Interviewer: The target is an aminotransferase class I/II-fold pyridoxal phosphate-dependent enzyme from Enterobacteriaceae, possibly just one domain.

Target sequence: NHLVASQGIYSAIGGLVHAGDEVIYFEPSFDSYAPIVRLQGATPVAIKLTVPDFAINWDEVRAAITPRTRMIIINTPHNPSGQVLS

Starting nanobody, numbered sequentially like the target: QVQLVESVGGLVQPGDSLRLSCAASGPDFDSYMMAWFRQVPGKEREFVSHIKSTGSTKYADSVEGRFTISRDSAKRTVYLQMNTLAPEDTAAYYCAALKPIPVSPNEAILIISWGQGTLVTVSS

In silico complex, binder last:
Amino acid sequence: NHLVASQGIYSAIGGLVHAGDEVIYFEPSFDSYAPIVRLQGATPVAIKLTVPDFAINWDEVRAAITPRTRMIIINTPHNPSGQVLS
Amino acid sequence: QVQLVESVGGLVQPGDSLRLSCAASGPDFDSYMMAWFRQVPGKEREFVSHIKSTGSTKYADSVEGRFTISRDSAKRTVYLQMNTLAPEDTAAYYCAALKPIPVSPNEAILIISWGQGTLVTVSS
């Protein structure tokens, strides 16, 4: 996730996230999403990826979602958008 | 950006049934996963159910067998049929739509749109 991909995510945060929102993201990540999320007045919520395969635990994601959750940032090489909340 | 409007909830007796609906405005309803969450005041919210665009469903253990989620693409509406209601089902119920947006080959976001919530009260 190099500069071009990070630019797209930063633009999405700036354009779509509002004060009081929550944004879920996963660690480790190459980019520091938390400062940009905080600049919108929103709260970053980190979920740690499981080693060694760095898979998303969708049960943990469902447990982290609140009525304030606006965005979940997914940064993996396998295009996980098609596997959302499996 | 989608707007979600839940039906009016209600006050019911234990054992009763109630059907909630959530109408979505805007395009691309068929691309969304639709979900219901609930929150008892002063407690953390909990997942209730979701339905994918494919029709695949999932339920929290506490409601499985009693609640049924469904969707109607023509009406752009998701439903929650709640049977055998008990006092522990008393909560504000929130409809949610989750839209995947690809950003790059390795990055995507899920945008969550929330309804305003509707109160369901099951008296004792």

Designer: All structures and outcomes here come from computation, not from experimental measurement.

Interviewer: What happens when the nanobody's CDR3 takes V103R, N106F, I109L and I111R?

Designer: The mutant comes out behind in the prediction. I111 rests against the target's L16 and M71, whereas arginine only grazes L16 and R70, and R103 loses valine's contact with target G8. Placing charges at these nonpolar spots may outweigh L109's new contact with target I9. The starting design remains the reference.

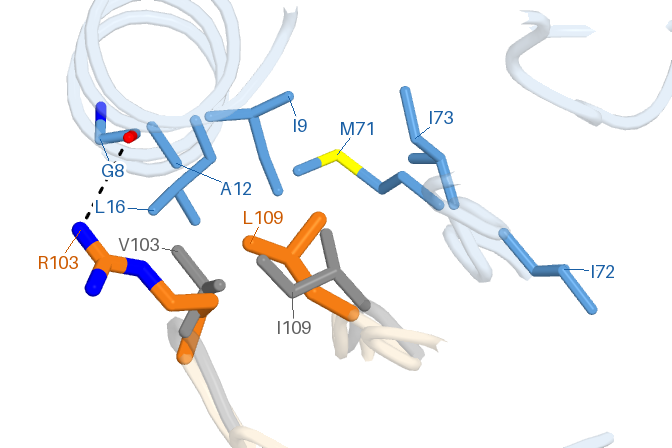
Binder mutations I109L and V103R near target G8, I9, M71 and I73, with old side chains gray, new ones orange and target residues blue. Throughout, dashed lines are the polar contacts of just the one model drawn; a bond that most other predictions lack is treated as absent in the text.

Interviewer: What about K52R alone, in CDR2?

Designer: It is expected to hurt badly. The lysine only brushes the target's L85 and S86, yet with arginine the model cannot place the binder reliably. So light a contact doesn't explain the loss.

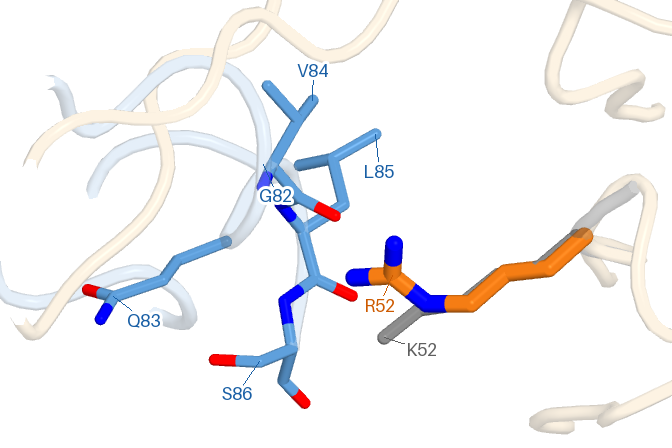
K52R, overlaid on the reference pose, near target V84, L85 and S86.

Interviewer: And I109S in CDR3?

Designer: That underperforms by a wide margin in silico, with no dependable binding pose. Isoleucine lies against M71 and I73 on a target strand. Serine is small and polar, so it probably leaves that hydrophobic patch uncovered.

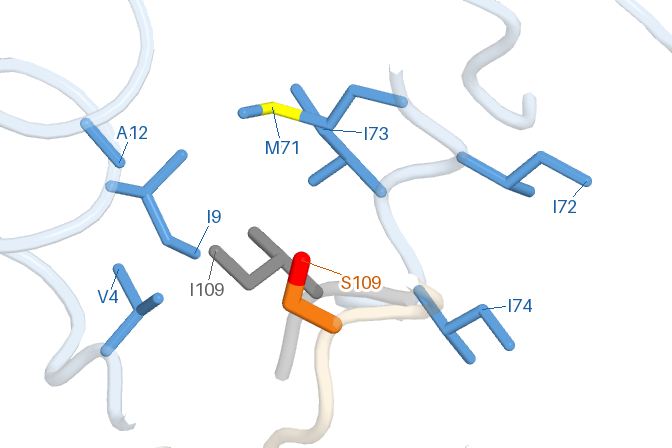
I109S with target I9, M71 and I73.

Interviewer: How does I112H fare, further along that loop?

Designer: The prediction is essentially unchanged. Histidine keeps the backbone hydrogen bonds to target R70 and trades packing on I72 for I65, while neighboring binder residues lose some contacts. The main chain may matter more than the side chain here. The reference keeps isoleucine.

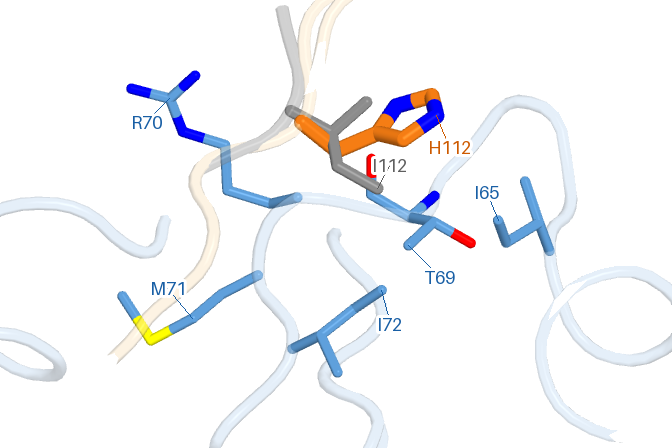
I112H beside target I65, T69, R70 and I72.

Interviewer: Suppose CDR3 gets V103M, P105E and L110E.

Designer: That is expected to reduce affinity, and the pose becomes uncertain. In the reference, V103 touches the target's G8 and I9, P105 skims T76, and L110 sits on I72 and V84. Glutamate would suit that last, greasy site poorly, though I can't separate it from the other mutations.

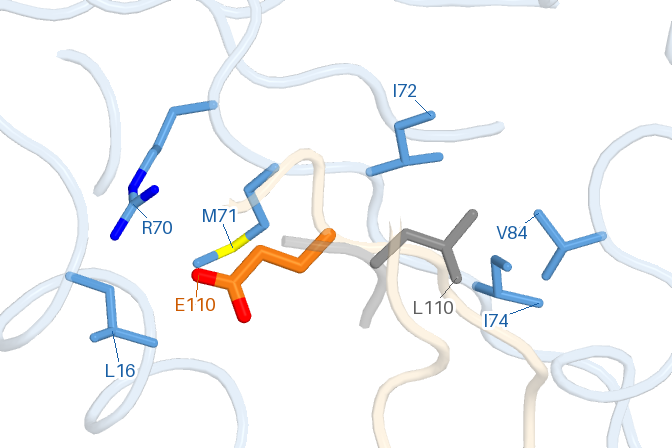
L110E, superimposed on the reference pose, near target I72, I74 and V84.

Interviewer: What if L110E comes with H50S in CDR2 and E107S in CDR3?

Designer: This mutant falls far behind in the prediction, without a credible pose. H50 hardly reaches target R62, but E107 lies against target A5 and I9 and hydrogen-bonds to N75. Serine removes a like charge near target D31, yet is probably too short for those contacts. L110E is again a suspect.

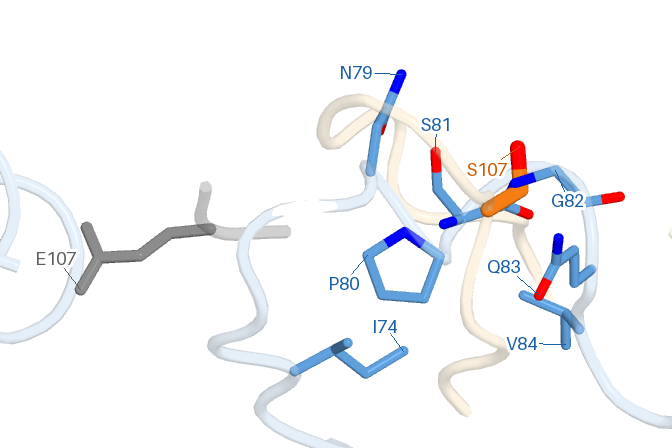
E107S, placed on the reference pose, with target I74, S81 and V84.

Interviewer: Next is M33V in CDR1, with P100S, L110I and I111V in CDR3.

Designer: Predicted affinity drops sharply, and no convincing complex emerges. M33 covers target L85, and valines at 33 and 111 would shorten the binder's hydrophobic reach. P100 has no lasting target contact but may shape the loop. Any of the mutations could contribute.

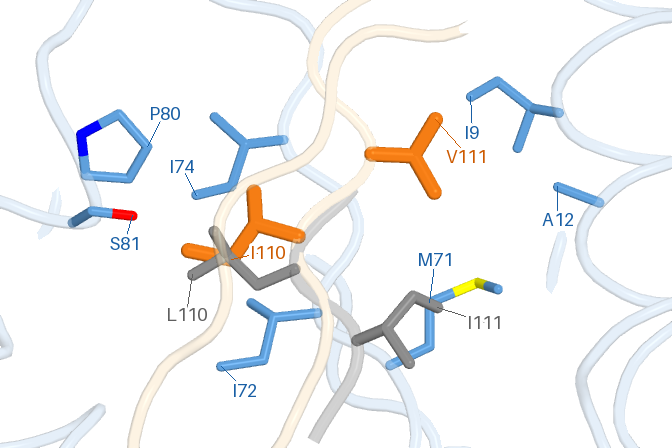
L110I and I111V near target M71, I72 and I74.

Interviewer: And M33V with K58Y in CDR2, plus V103I and N106H in CDR3?

Designer: It also underperforms heavily in silico, leaving the pose unresolved. In the reference, K58 sits by the similarly charged target R62, and N106 pairs its backbone with target T76. Shortening M33 may again cost the contact with target L85, but this mutant doesn't isolate a cause.

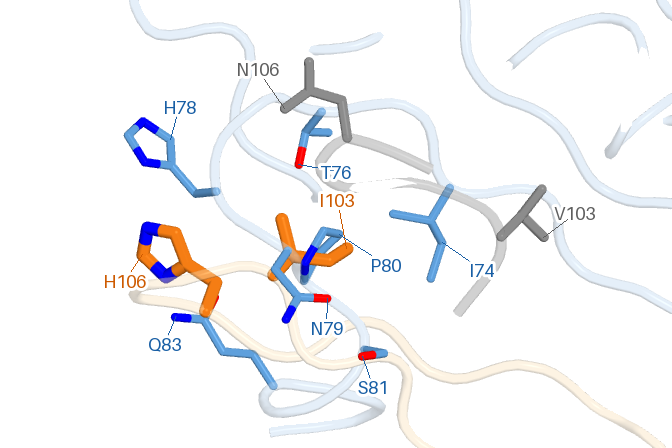
N106H and V103I, mapped onto the reference pose, near target I74, T76 and N79.

Interviewer: How about K52F, P100G and I109N?

Designer: Together they are expected to hurt severely, and the binder finds no reliable placement. Like serine, asparagine puts a polar group where I109 meets the target's M71 and I73. Glycine might also loosen the loop, and phenylalanine's part is unclear.

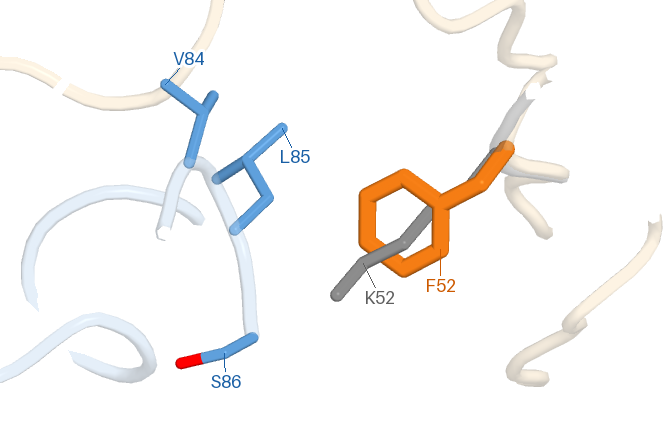
K52F, laid over the reference pose, beside target V84, L85 and S86.

Interviewer: What does N106H do by itself?

Designer: It comes out ahead in the prediction and becomes the reference. Histidine retains the backbone pairing with target T76, and packing there gives way to further hydrogen bonding. The binder's K52 also gains a bond to the backbone of target V84. The loop may simply seat better, so the earlier combination was a poor guide to this mutation.

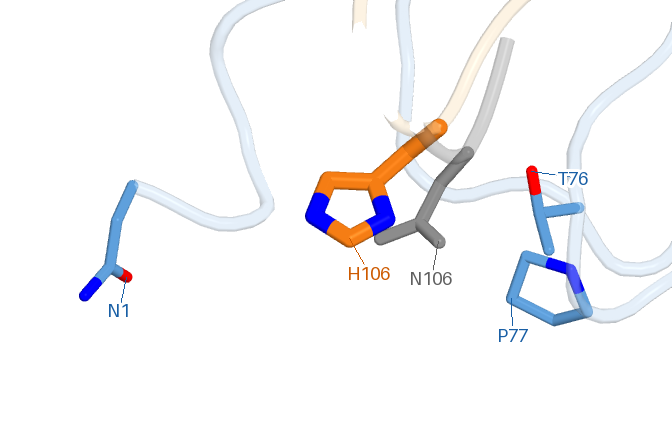
N106H next to target T76 and P77.

Interviewer: From there, what about I109K, L110V and I112D?

Designer: A large loss of affinity is predicted. The pose shifts, with K109 taking over L110's backbone pairing to target I72. That puts lysine against target V84, while V110 moves to R70 and M71, and D112 lacks the old backbone bonds to R70. Charge on the hydrophobic strand plausibly contributes.

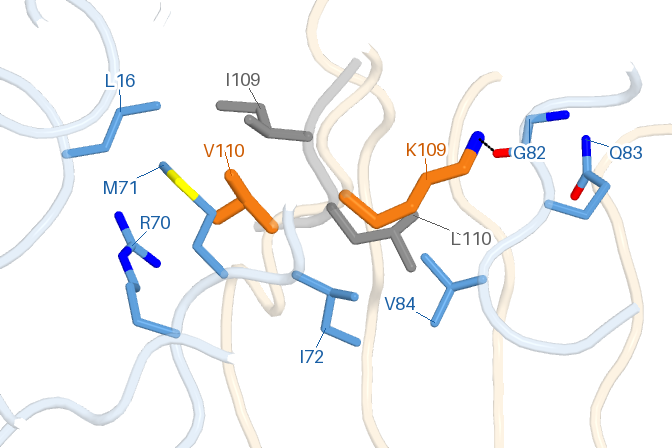
I109K and L110V with target R70, M71, I72 and V84.

Interviewer: And K58Y with P105G and A108L?

Designer: This mutant outperforms the reference in silico and replaces it. Tyrosine removes the like charge beside target R62, packs against it, and hydrogen-bonds to both R62 and D59. G105 pairs its backbone with target T76.

CDR3 also slides along the target strand by a residue, so binder positions 107, 109 and 111 now pair with I74, I72 and R70. L108, whose alanine predecessor paired with I74, covers target I9, M71 and I73, and H106 bonds to target Y33. Glycine's flexibility and leucine's bulk may favor this arrangement, but the credit is shared.

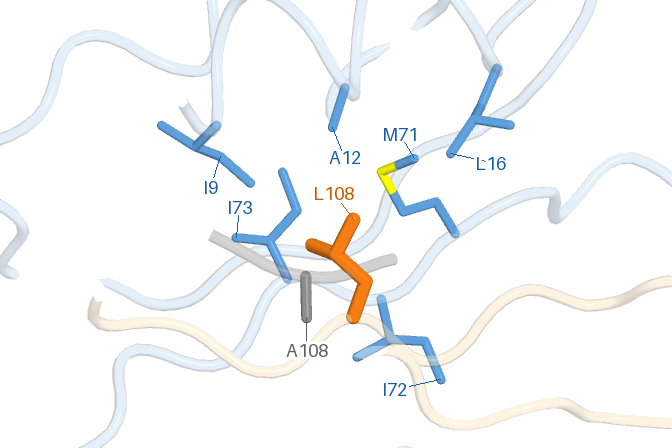
A108L, with the old binder overlaid on the new pose, near target I9, M71 and I73.

Interviewer: What if Y58K, G105P and L108A undo those, alongside H106Q?

Designer: That is expected to hurt. The loop slips back, with A108 pairing to target I74 and Q106 to T76. Leucine's hydrophobic packing and histidine's bond to target Y33 disappear, and lysine again faces target R62. The reference stands.

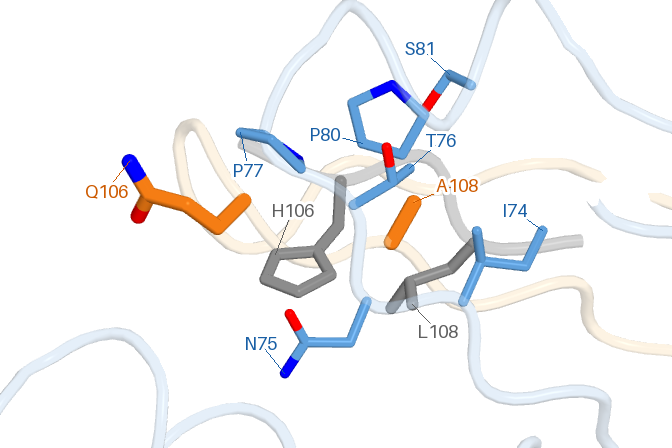
H106Q and L108A, with the old binder superimposed on the new pose, near target I74, N75 and T76.

Interviewer: How does L110F do?

Designer: It underperforms in silico. In the shifted loop, L110 lies against the target's L16, R70 and M71. Phenylalanine keeps L16 and R70 but loses M71, suggesting that a flat ring fits less well than leucine.

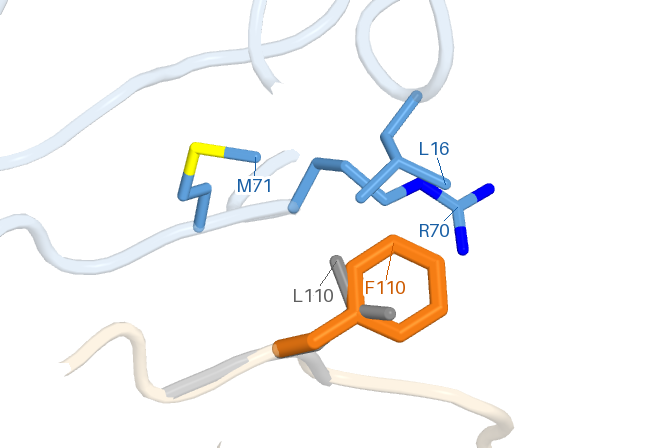
L110F against target L16, R70 and M71.

Interviewer: What about K52D, I111L and I112P?

Designer: They come out about level in the prediction and aren't kept. Aspartate loses lysine's bond to target V84, so that bond looks dispensable here. L111 keeps the backbone pairing with target R70 and adds packing on I72, while position 112 scarcely meets the target either way.

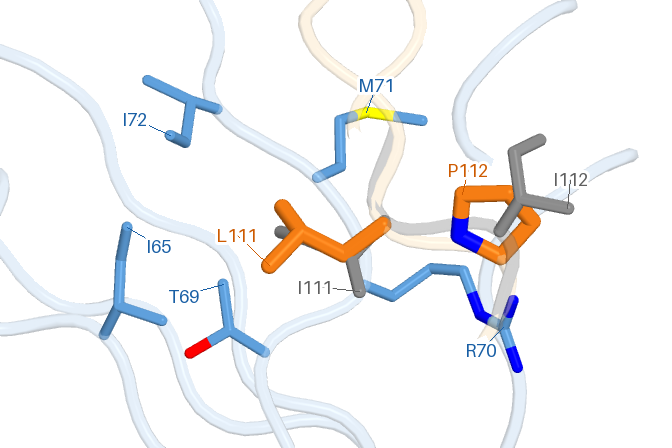
I111L and I112P near target T69, R70 and I72.

Interviewer: And S104N, E107L, I109V and L110Y, all in CDR3?

Designer: The set is expected to reduce affinity. N104 picks up target A5 and L107 preserves the backbone pairing, but V109 loses target I74 and Y110 loses M71. That last loss echoes phenylalanine, so the ring is a likely contributor.

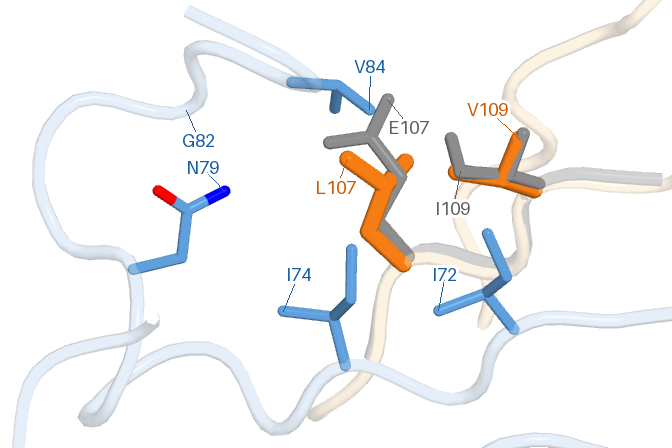
I109V and E107L with target I72, I74 and V84.

Interviewer: Back in CDR2, what does Y58F do?

Designer: It makes no appreciable difference in silico. The hydrogen bonds to target D59 and R62 vanish, while the ring still rests on R62 and S86. Packing without a like charge therefore seems more important than the hydroxyl. Tyrosine stays.

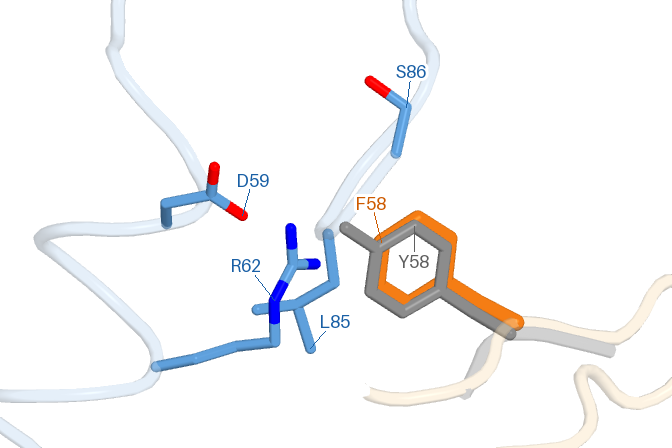
Y58F beside target D59, R62 and S86.

Interviewer: What happens with I101R, E107I, L108I and I112K in CDR3?

Designer: They are expected to enhance affinity, making this mutant the reference. I107 keeps the backbone pairing with target I74 and adds packing on V84, which the binder's P100 now touches too. I108 holds target M71 and I73 but gives up I9, which V103 regains. R101 merely grazes target L16, and K112 brings a like charge near target R70. Isoleucine suits strands, which may help, but no mutation is isolated.

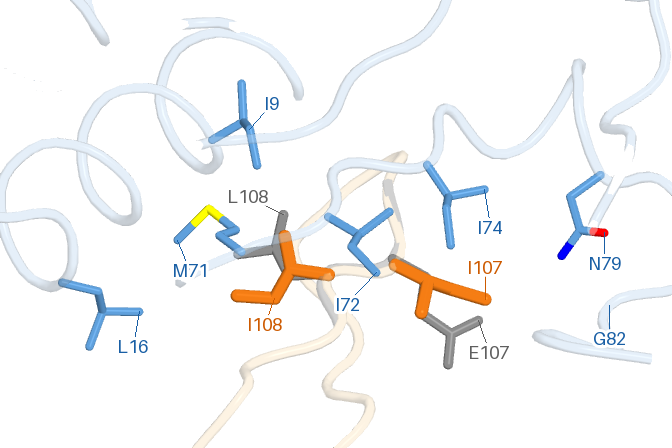
E107I and L108I among target I9, M71, I72 and I74.

Interviewer: And I109V alone on that reference?

Designer: Predicted affinity is much the same. Valine keeps the backbone pairing and packing with target I72, though it no longer reaches I74, V84 or L85. A smaller hydrophobic residue seems tolerable, but the reference retains isoleucine.

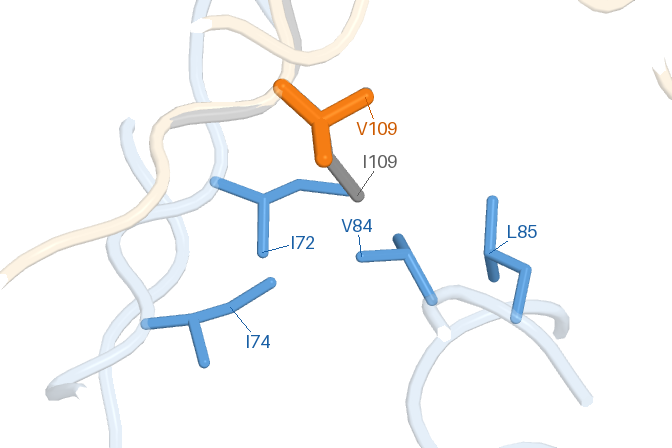
I109V near target I72, I74, V84 and L85.

Interviewer: Which design is best overall?

Designer: The one carrying K58Y, I101R, P105G, N106H, E107I, A108I and I112K relative to the start. It comes out far ahead of the starting nanobody in the prediction, with a confidently modelled interface.

Final sequence: QVQLVESVGGLVQPGDSLRLSCAASGPDFDSYMMAWFRQVPGKEREFVSHIKSTGSTYYADSVEGRFTISRDSAKRTVYLQMNTLAPEDTAAYYCAALKPRPVSGHIIILIKSWGQGTLVTVSS

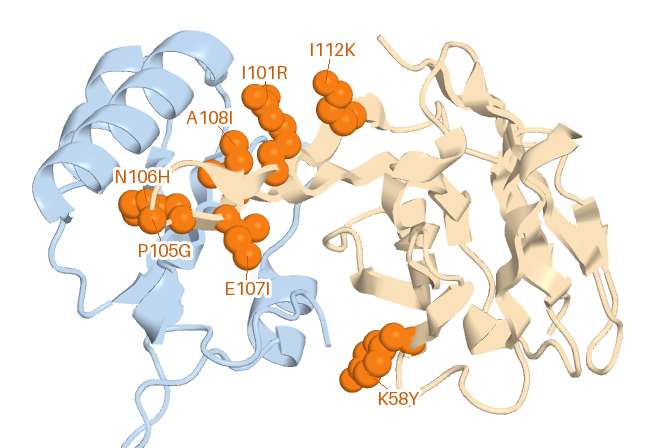
The final complex, with the target pale blue, the binder pale orange and side chains that differ from the start as orange spheres.

Interviewer: So what does this target want from a binder?

Designer: The predictions favor a CDR3 that runs along the target's strand, pairing the backbones of binder positions 105, 107, 109 and 111 with target T76, I74, I72 and R70. They favor branched aliphatic side chains from 107 through 111. Isoleucines at 107 and 109 cover the target's V84 side, while I108 and L110 cover M71, I73 and L16. Glycine at 105 and histidine at 106, reaching target Y33, suit the approach to this strand.

Outside CDR3, they favor an aromatic ring at binder 58 against target R62, with the hydroxyl optional. The best design also keeps M33 on target L85, and framework residues F37, R45 and W114 around target I65 and P67. Binder position 112 appears permissive.

The predictions argue against polar or charged residues at 109, glutamate or aromatic rings at 110, and arginine at 52. Some of that evidence comes only from combined mutations, and because the loop can slide, each position's needs depend on which target residues it faces.